Interviewer: A tyrosine sits at the end of a strand in our target, a thioesterase from Actinomycetota, and a 70-residue minibinder is drawn up beside it.

The target sequence is MSGQVRTTIGVRWADLDALGHVNNATFLTYLEEARDAFMRQTLGDVFLDMVIVRIEIDYRAEIPAGTSNVEVTCALESIGTSSIRTREQILLPDGTVAAEAMTVAVVRDREARTSRPWTDDERSALGSIDT

The starting binder is MEFVYELEEPEFTVDIYQTPDGTLRVDVYPNKPDDDELLLTIKVDPDESNLERIAEQAIKAGREIKRQLR

Predicted structure:
């Protein structure tokens, strides 16, 4: 759907901790891939001007050794003046939610390196997916 | 919500609270002068009772988020 990105990510041996589960920090790497895909799909090159300012994450289940792939989703939750809030999930093959996150990202003026308001075109692009 | 643990590292401070719903809330703050805004909040199932391990994992998560920032 245009309001959500779903990405399949392969679980690599290097992603596992000493206990044989995907490292909690790596969950954030998986979320980053889906979030980047969402922002690129929605905003094109403006995604390169986005910075994360806050993440809330709920680690709900381990991703055990032997898991080949996970599904990672990112969907728009709300639009601020210079920011977006996205709802993100990592799903195991059986449909179990391994993690759920809420991320706030701001758009910045690349030259000034400060946040800036969305342009009318950018807000329109974001608003077309928030139905 | 009840504060139960803190771990301070050069890059981050981790505070752990027990929430009324029985989960742990783990807040990660960057250690910057005059800029201690909450960077990352993690919620953890209470079956994980080793607070030191939880805090150490939160530090690693904080480092990953900082790598994602620009």
């Amino acid at each position: 759907m245009s309001g959500q990105v779903r990405t399949t990510i392969g679980v690599r041996w290097a992603d596992l901790d000493a206990l044989g589960h995907v490292n909690n920090a790596t969950f954030l790497t998986y979320l980053e891939e889906a979030r980047d895909a969402f922002m690129r799909q929605t905003l094109g090159d403006v995604f390169l001007d986005m910075v994360i300012v806050r993440i809330e994450i709920d680690y709900r289940a381990e991703i055990p050794a032997g898991t080949s792939n996970v599904e990672v989703t990112c969907a728009l939750e709300s639009i601020g003046t210079s920011s977006i809030r996205t709802r993100e999930q990592i799903l195991l093959p059986d449909g179990t939610v391994a993690a759920e996150a809420m991320t706030v990202a701001v758009v910045r003026d690349r030259e000034a390196r400060t946040s800036r308001p969305w342009t009318d075109d950018e807000r329109s692009a974001l608003g077309s997916i928030d139905t | 919500m009840e504060f139960v643990y803190e771990l301070e590292e050069p890059e981050f401070t981790v505070d752990i609270y027990q929430t009324p719903d029985g989960t742990l809330r783990v807040d990660v703050y960057p250690n910057k002068p005059d800029d201690d805004e909450l960077l990352l909040t993690i919620k953890v199932d209470p079956d994980e009772s080793n607070l030191e391990r939880i805090a150490e994992q939160a530090i690693k998560a904080g480092r990953e988020i900082k790598r994602q920032l620009r």

How do the two meet?

Designer: The structures are models, so every effect on binding is a prediction too. The binder's fourth strand pairs with the target strand that ends in that tyrosine, Tyr59, forming backbone hydrogen bonds to Ile55, Ile57 and Tyr59. The binder's helix lies against the target's helical residues Ala25, Leu28, Thr29, Glu32 and Arg35.

Interviewer: Each trial alters the binder and is compared with the baseline, the best design so far. What happens with arginine in place of Lys43, alanine in place of Lys60 and leucine in place of Ala61?

Designer: Computed binding goes down. Lys43 normally pairs with the target strand and rests on its Asp58, while helix positions 60 and 61 graze target Ala25. The variant has no reliable bound arrangement, so I can't assign blame.

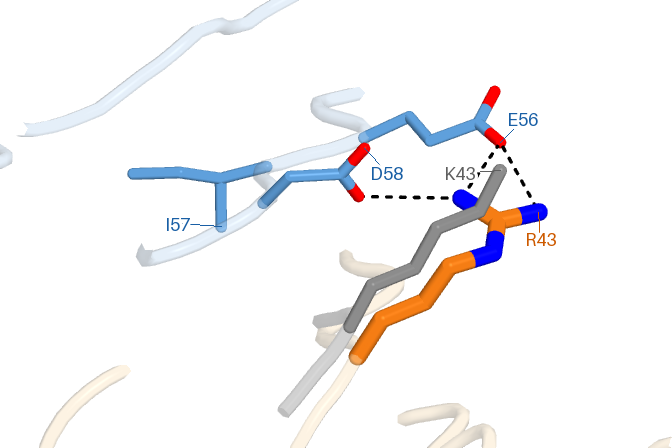
Arginine in place of Lys43 near target Glu56, Ile57 and Asp58, with the old side chain gray, the new one orange and target residues blue. Here and below, any dashes link polar atoms that lie close in one sampled model; the text follows the consensus of the predictions, so the two can differ.

Interviewer: And valine in place of Lys60, with lysine in place of Leu69?

Designer: Predicted binding is essentially unchanged. Position 60 still only brushes target Ala25, and position 69, at the helix end, shifts from target Ile52 to Val51. Both spots seem tolerant.

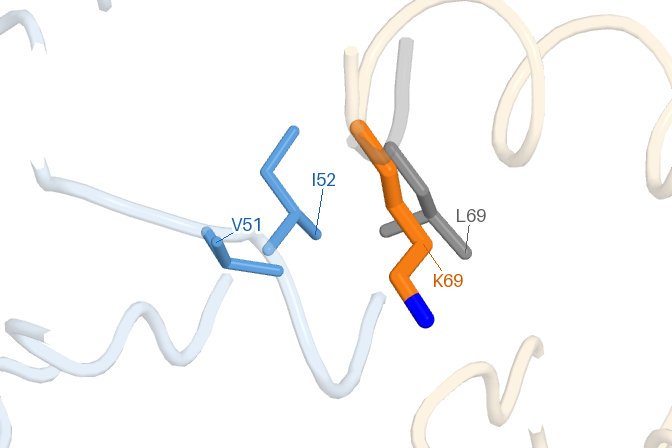
Lysine in place of Leu69, with target Val51 and Ile52.

Interviewer: What about glutamine in place of Val44?

Designer: It outperforms the baseline in silico and is kept. Valine, on the pairing strand, has no lasting contact, whereas the longer glutamine just reaches target Tyr59. That light touch may not be the whole explanation.

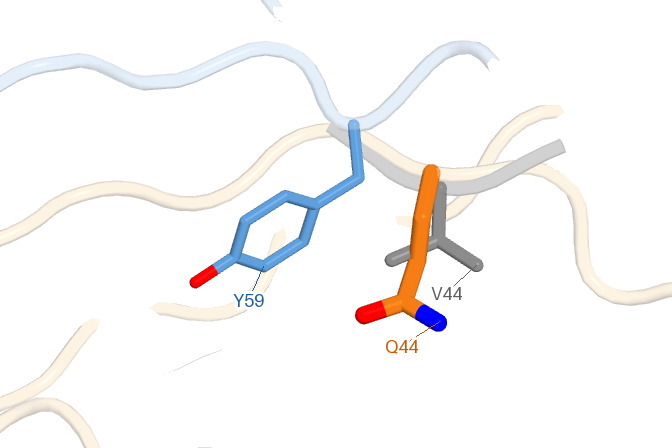
Glutamine in place of Val44, with target Tyr59.

Interviewer: Glutamate in place of Lys43?

Designer: Computed binding goes down sharply, and the model no longer settles on a dependable complex. This position faces target Glu56 and Asp58, so a third carboxylate there is probably repelled.

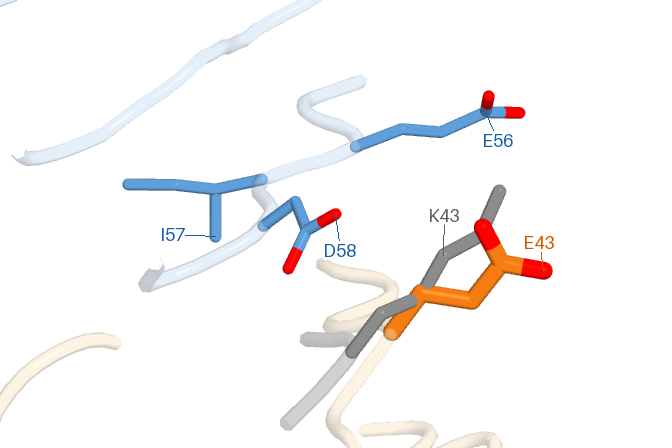
Glutamate in place of Lys43, with target Glu56, Ile57 and Asp58.

Interviewer: Take glutamine in place of Ile42, methionine in place of Arg67 and glutamate in place of Gln68.

Designer: That is predicted to impair binding severely. In the baseline, Ile42 packs against target Ile57 and Tyr59, Arg67 forms a salt bridge with target Glu32, and Gln68 hydrogen-bonds to target Arg35 and the Leu28 backbone. The variant can't be placed with confidence. Burying a polar group or adding negative charge near Glu32 could each be responsible.

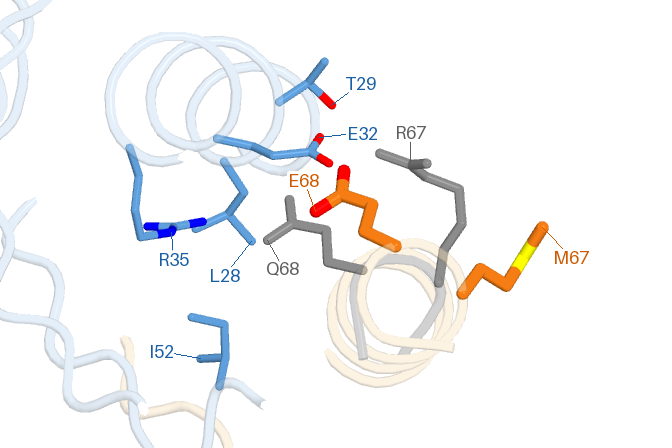
Glutamate in place of Gln68 and methionine in place of Arg67, with target Leu28, Glu32 and Arg35.

Interviewer: How about arginine in place of Lys43, with proline in place of Asp45?

Designer: Computed binding goes up, and both join the baseline. Arginine retains the backbone pairing and adds salt bridges to target Glu56 and Asp58, plausibly because its broad guanidinium group can span both. Proline, in the following loop, grazes target Tyr59, where aspartate had no steady contact. Their shares can't be separated, but arginine evidently can fit here.

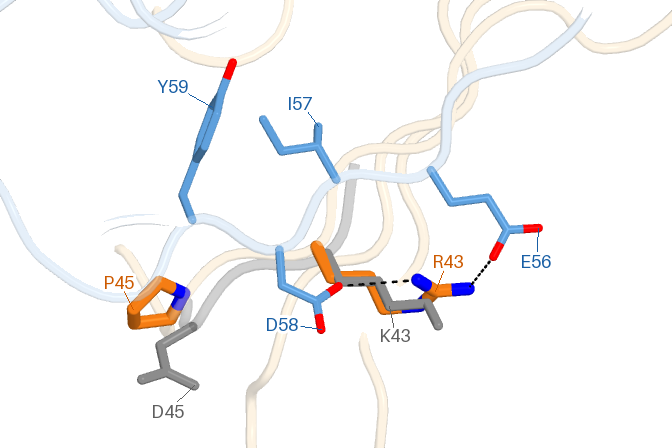
Arginine in place of Lys43 and proline in place of Asp45, with target Glu56, Asp58 and Tyr59.

Interviewer: Isoleucine in place of Thr41, and valine in place of Glu64?

Designer: The pair underperforms in silico. Position 41 keeps its strand pairing but loses a hydrogen bond to target Arg54. On the helix, valine trades a hydrogen bond to target Thr29 for packing against Ala25 and Leu28, and binder Arg67 loses its salt bridge. Either substitution could matter.

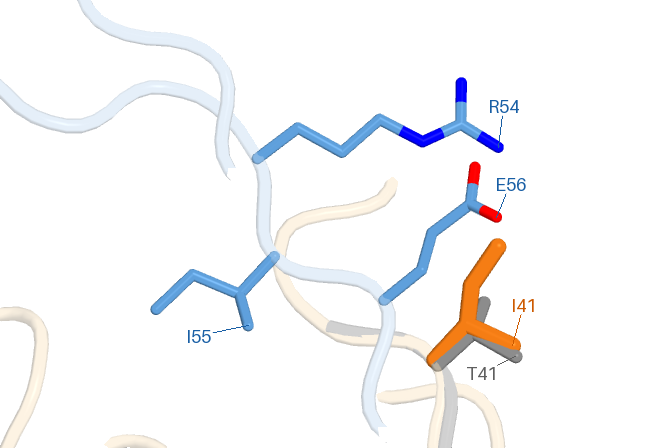
Isoleucine in place of Thr41, with target Arg54, Ile55 and Glu56.

Interviewer: Aspartate in place of Leu39, and phenylalanine in place of Leu69?

Designer: They are predicted to impair binding. Aspartate gains a salt bridge to target Arg54 and a backbone bond to Val53, but binder Leu38 and Thr41 lose their hold on that arginine. Phenylalanine shifts position 69 from target Ile52 to Val51. A new salt bridge guarantees no net gain.

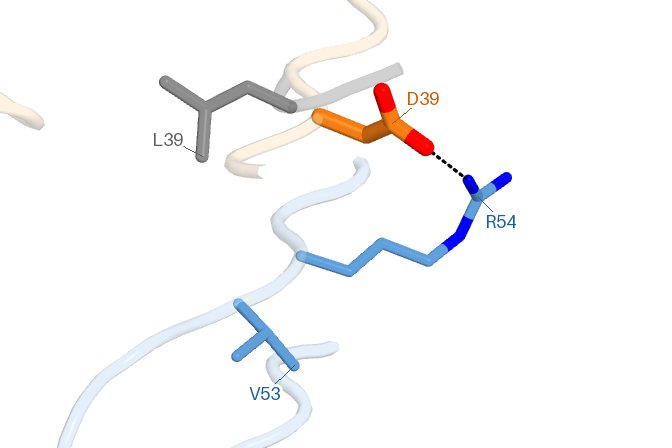
Aspartate in place of Leu39, with target Val53 and Arg54.

Interviewer: Now glutamine in place of Ala61, valine in place of Ile65 and methionine in place of Leu69.

Designer: This trio outperforms the baseline in silico and replaces it. Where alanine hardly reached the target, glutamine nestles against Asn24, Ala25 and Leu28 and hydrogen-bonds to Tyr59. Valine preserves contact with target Leu28 and Ile55, and methionine moves to Val51. Glutamine filling a gap is the likeliest explanation, though it isn't tested alone.

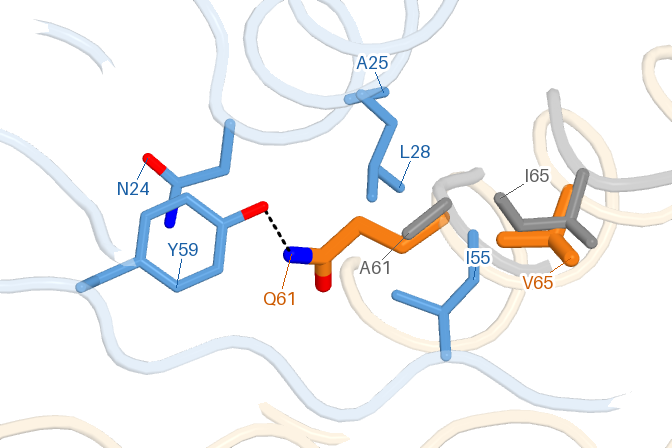
Glutamine in place of Ala61 and valine in place of Ile65, with target Asn24, Ala25, Leu28, Ile55 and Tyr59.

Interviewer: What of tyrosine in place of Glu37, isoleucine in place of Thr41 and aspartate in place of Glu64?

Designer: Computed binding goes down steeply. Tyrosine only skims target Val53, and position 41 keeps its contacts. The shorter aspartate loses the hydrogen bond to target Thr29 and the packing against Leu28, while binder Gln61 and Val65 each lose a contact. I suspect a loosened helix.

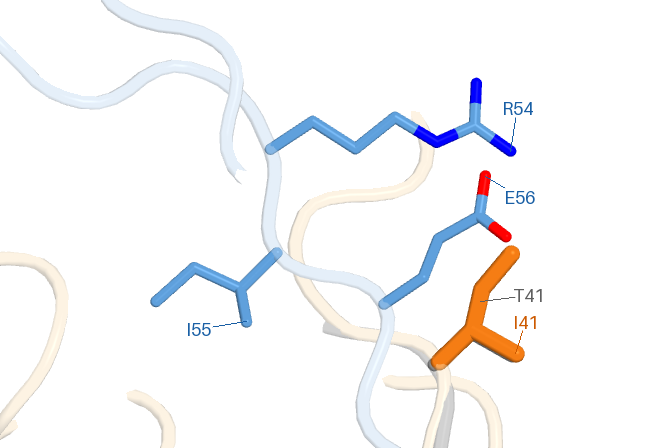
Isoleucine in place of Thr41, with target Arg54, Ile55 and Glu56.

Interviewer: Arginine in place of Glu37, with methionine in place of Gln68?

Designer: That underperforms in silico. Strand position 37 has no persistent contact either way. Methionine lies against target Leu28, Glu32 and Ile52, but can't reproduce glutamine's hydrogen bonds to Arg35 and the Leu28 backbone, which may be the cost.

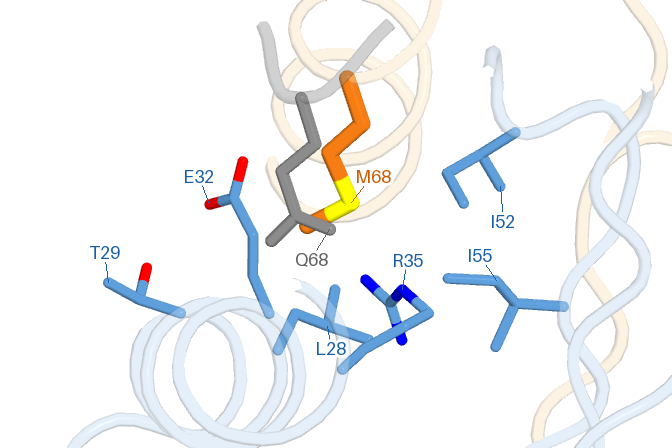
Methionine in place of Gln68, with target Leu28, Glu32, Arg35 and Ile52.

Interviewer: Serine in place of Pro33?

Designer: Computed binding stays about level. This loop position stays clear of the target with either residue, and the baseline keeps proline.

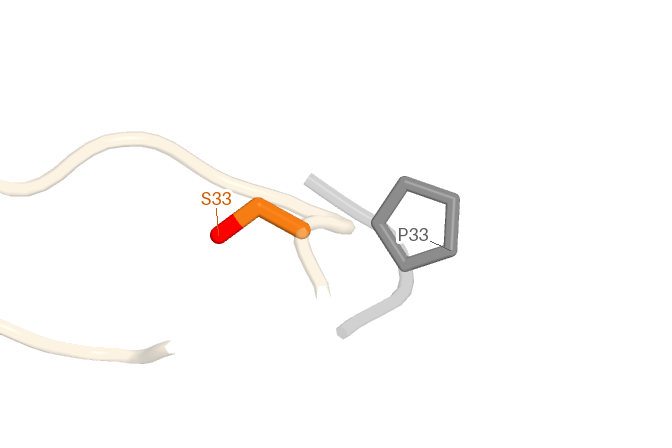
Serine in place of Pro33, with no target residue near enough to draw.

Interviewer: Phenylalanine in place of Gln61, and arginine in place of Gln68?

Designer: Together they are predicted to impair binding greatly. Phenylalanine occupies the same niche without the hydrogen bond to target Tyr59. Arginine forms a salt bridge with target Glu32, but binder Arg67 loses its own, and both Gln68 hydrogen bonds vanish. Binder Glu64 and Val65 also leave target Leu28, suggesting that the bulkier side chains unseat the helix.

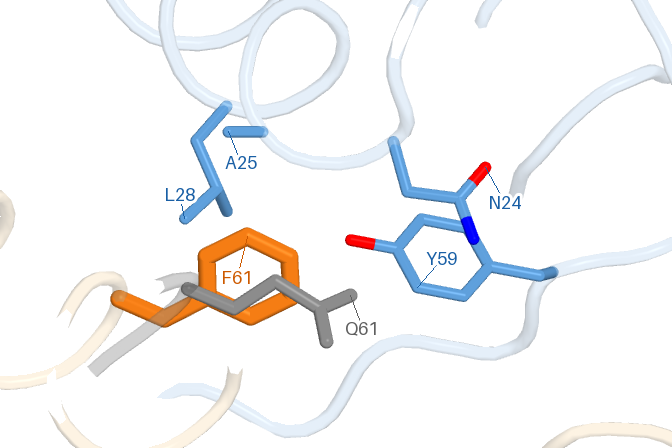
Phenylalanine in place of Gln61, with target Asn24, Ala25, Leu28 and Tyr59.

Interviewer: Valine in place of Thr41, alongside methionine in place of Gln68?

Designer: Computed binding goes down. Valine keeps threonine's strand pairing and contact with target Glu56, while methionine again swaps two hydrogen bonds for nonpolar contact. Suspicion falls on position 68.

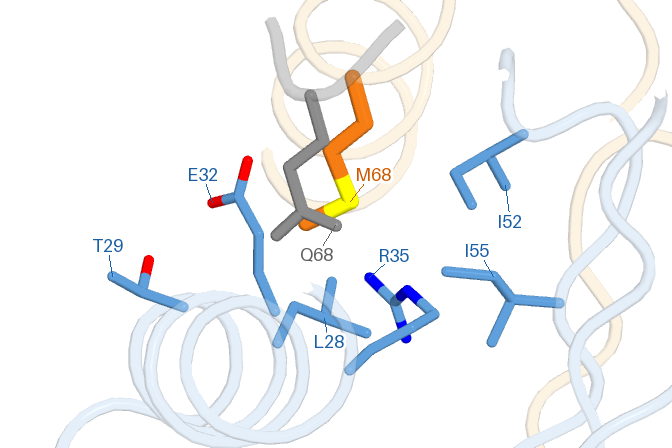
Methionine in place of Gln68, with target Leu28, Glu32, Arg35 and Ile52.

Interviewer: And arginine in place of Glu37 by itself?

Designer: It performs about like the baseline in silico and isn't adopted. Neither residue holds on to the target. That points to methionine at 68 as the problem when those two substitutions are combined.

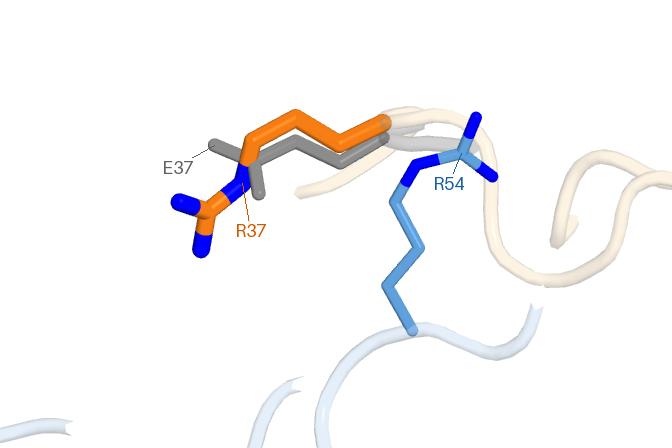
Arginine in place of Glu37, with target Arg54.

Interviewer: Tyrosine in place of Leu39, and valine in place of Leu40?

Designer: The variant underperforms by a wide margin in silico. Tyrosine adds a backbone bond to target Val53, but the shorter valine scarcely reaches Ile55, which Leu40 packs against. A gap in the hydrophobic contact may outweigh the extra pairing, though tyrosine could contribute to the loss.

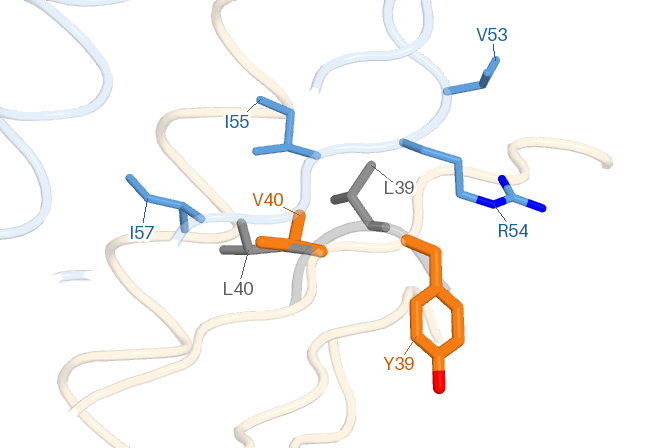
Tyrosine in place of Leu39 and valine in place of Leu40, with target Val53, Arg54, Ile55 and Ile57.

Interviewer: Leucine in place of Pro30, with isoleucine in place of Thr41?

Designer: They are predicted to improve binding, and both carry forward. The contacts don't explain it: position 30, on the third strand, stays off the target, and position 41 keeps the same partners. Both substitutions generally suit strands, so the binder's sheet may be steadier. The earlier losses involving isoleucine at 41 now look more attributable to its companions, which include a change at 64 each time.

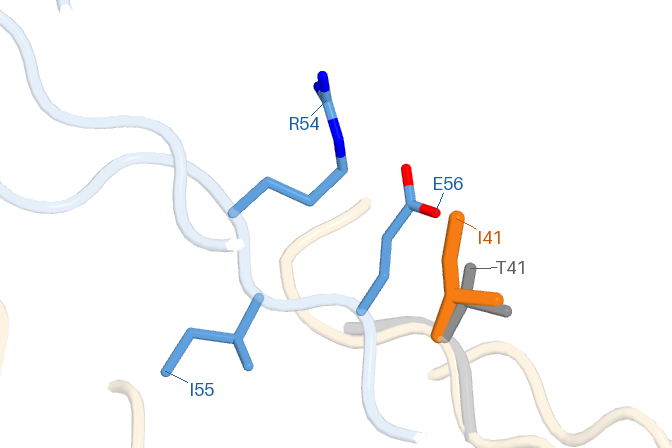
Isoleucine in place of Thr41, with target Arg54, Ile55 and Glu56.

Interviewer: Valine in place of Leu40, and isoleucine in place of Gln68?

Designer: Computed binding goes down. Leu40 now packs against target Leu28 and Ile55, whereas valine merely brushes Ile55 and Ile57. Isoleucine, like methionine, offers packing without glutamine's hydrogen bonds. New hydrogen bonds elsewhere, to target Arg54 and Asn23, apparently don't compensate.

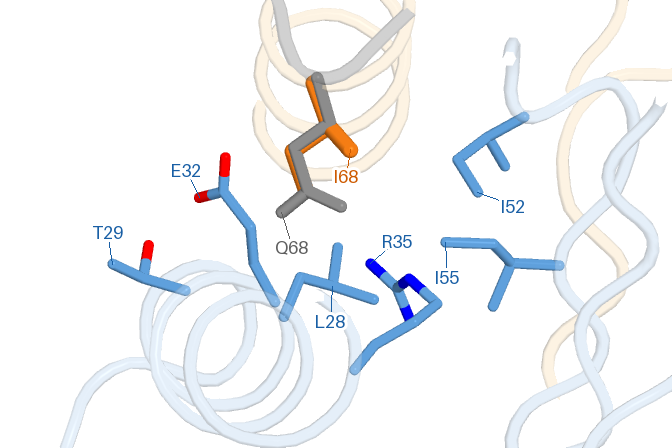
Isoleucine in place of Gln68, with target Leu28, Glu32, Arg35 and Ile52.

Interviewer: Isoleucine in place of Leu39, and glutamine in place of Arg70?

Designer: This outperforms the baseline in silico, and both stay. Isoleucine keeps the backbone bond to target Ile55. The terminal glutamine gives up arginine's faint contacts with target Asp36, Phe47 and Met50, and binder Glu64 now rests against target Thr29 without hydrogen-bonding. None of that clearly accounts for the gain.

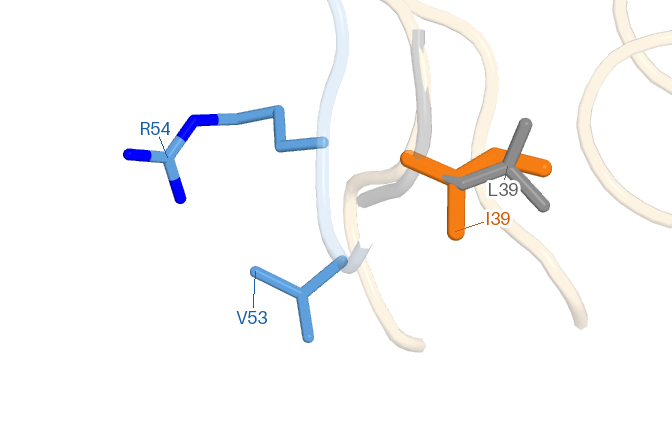
Isoleucine in place of Leu39, with target Val53 and Arg54.

Interviewer: Which design comes out best overall?

Designer: That one, with a confidently modeled interface and far better predicted binding than the start. It carries Leu30, Ile39, Ile41, Arg43, Gln44, Pro45, Gln61, Val65, Met69 and Gln70.

Its sequence is MEFVYELEEPEFTVDIYQTPDGTLRVDVYLNKPDDDELILIIRQPPDESNLERIAEQAIKQGREVKRQMQ

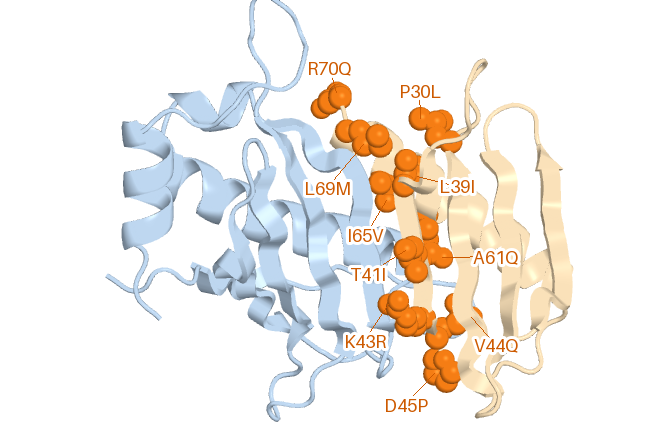
The whole final complex, with the target pale blue, the binder pale orange and side chains that differ from the start as orange spheres.

Interviewer: So what does this target want from a binder?

Designer: The predictions favor a strand paired through binder positions 39, 41 and 43, with isoleucine suiting the first two and arginine at 43 facing target Glu56 and Asp58. They favor substantial hydrophobic side chains at 40 and 42, against target Ile55 and Tyr59, and glutamine at 44 beside that tyrosine.

On the helix, they favor glutamine at 61 bonding to target Tyr59, glutamate's reach at 64, a compact hydrophobe at 65, arginine at 67 for target Glu32, and glutamine at 68 for target Arg35 and the Leu28 backbone. They argue against negative charge at 43, shortening 40 or 64, and replacing either helix glutamine, although only the charge reversal at 43 is tested alone.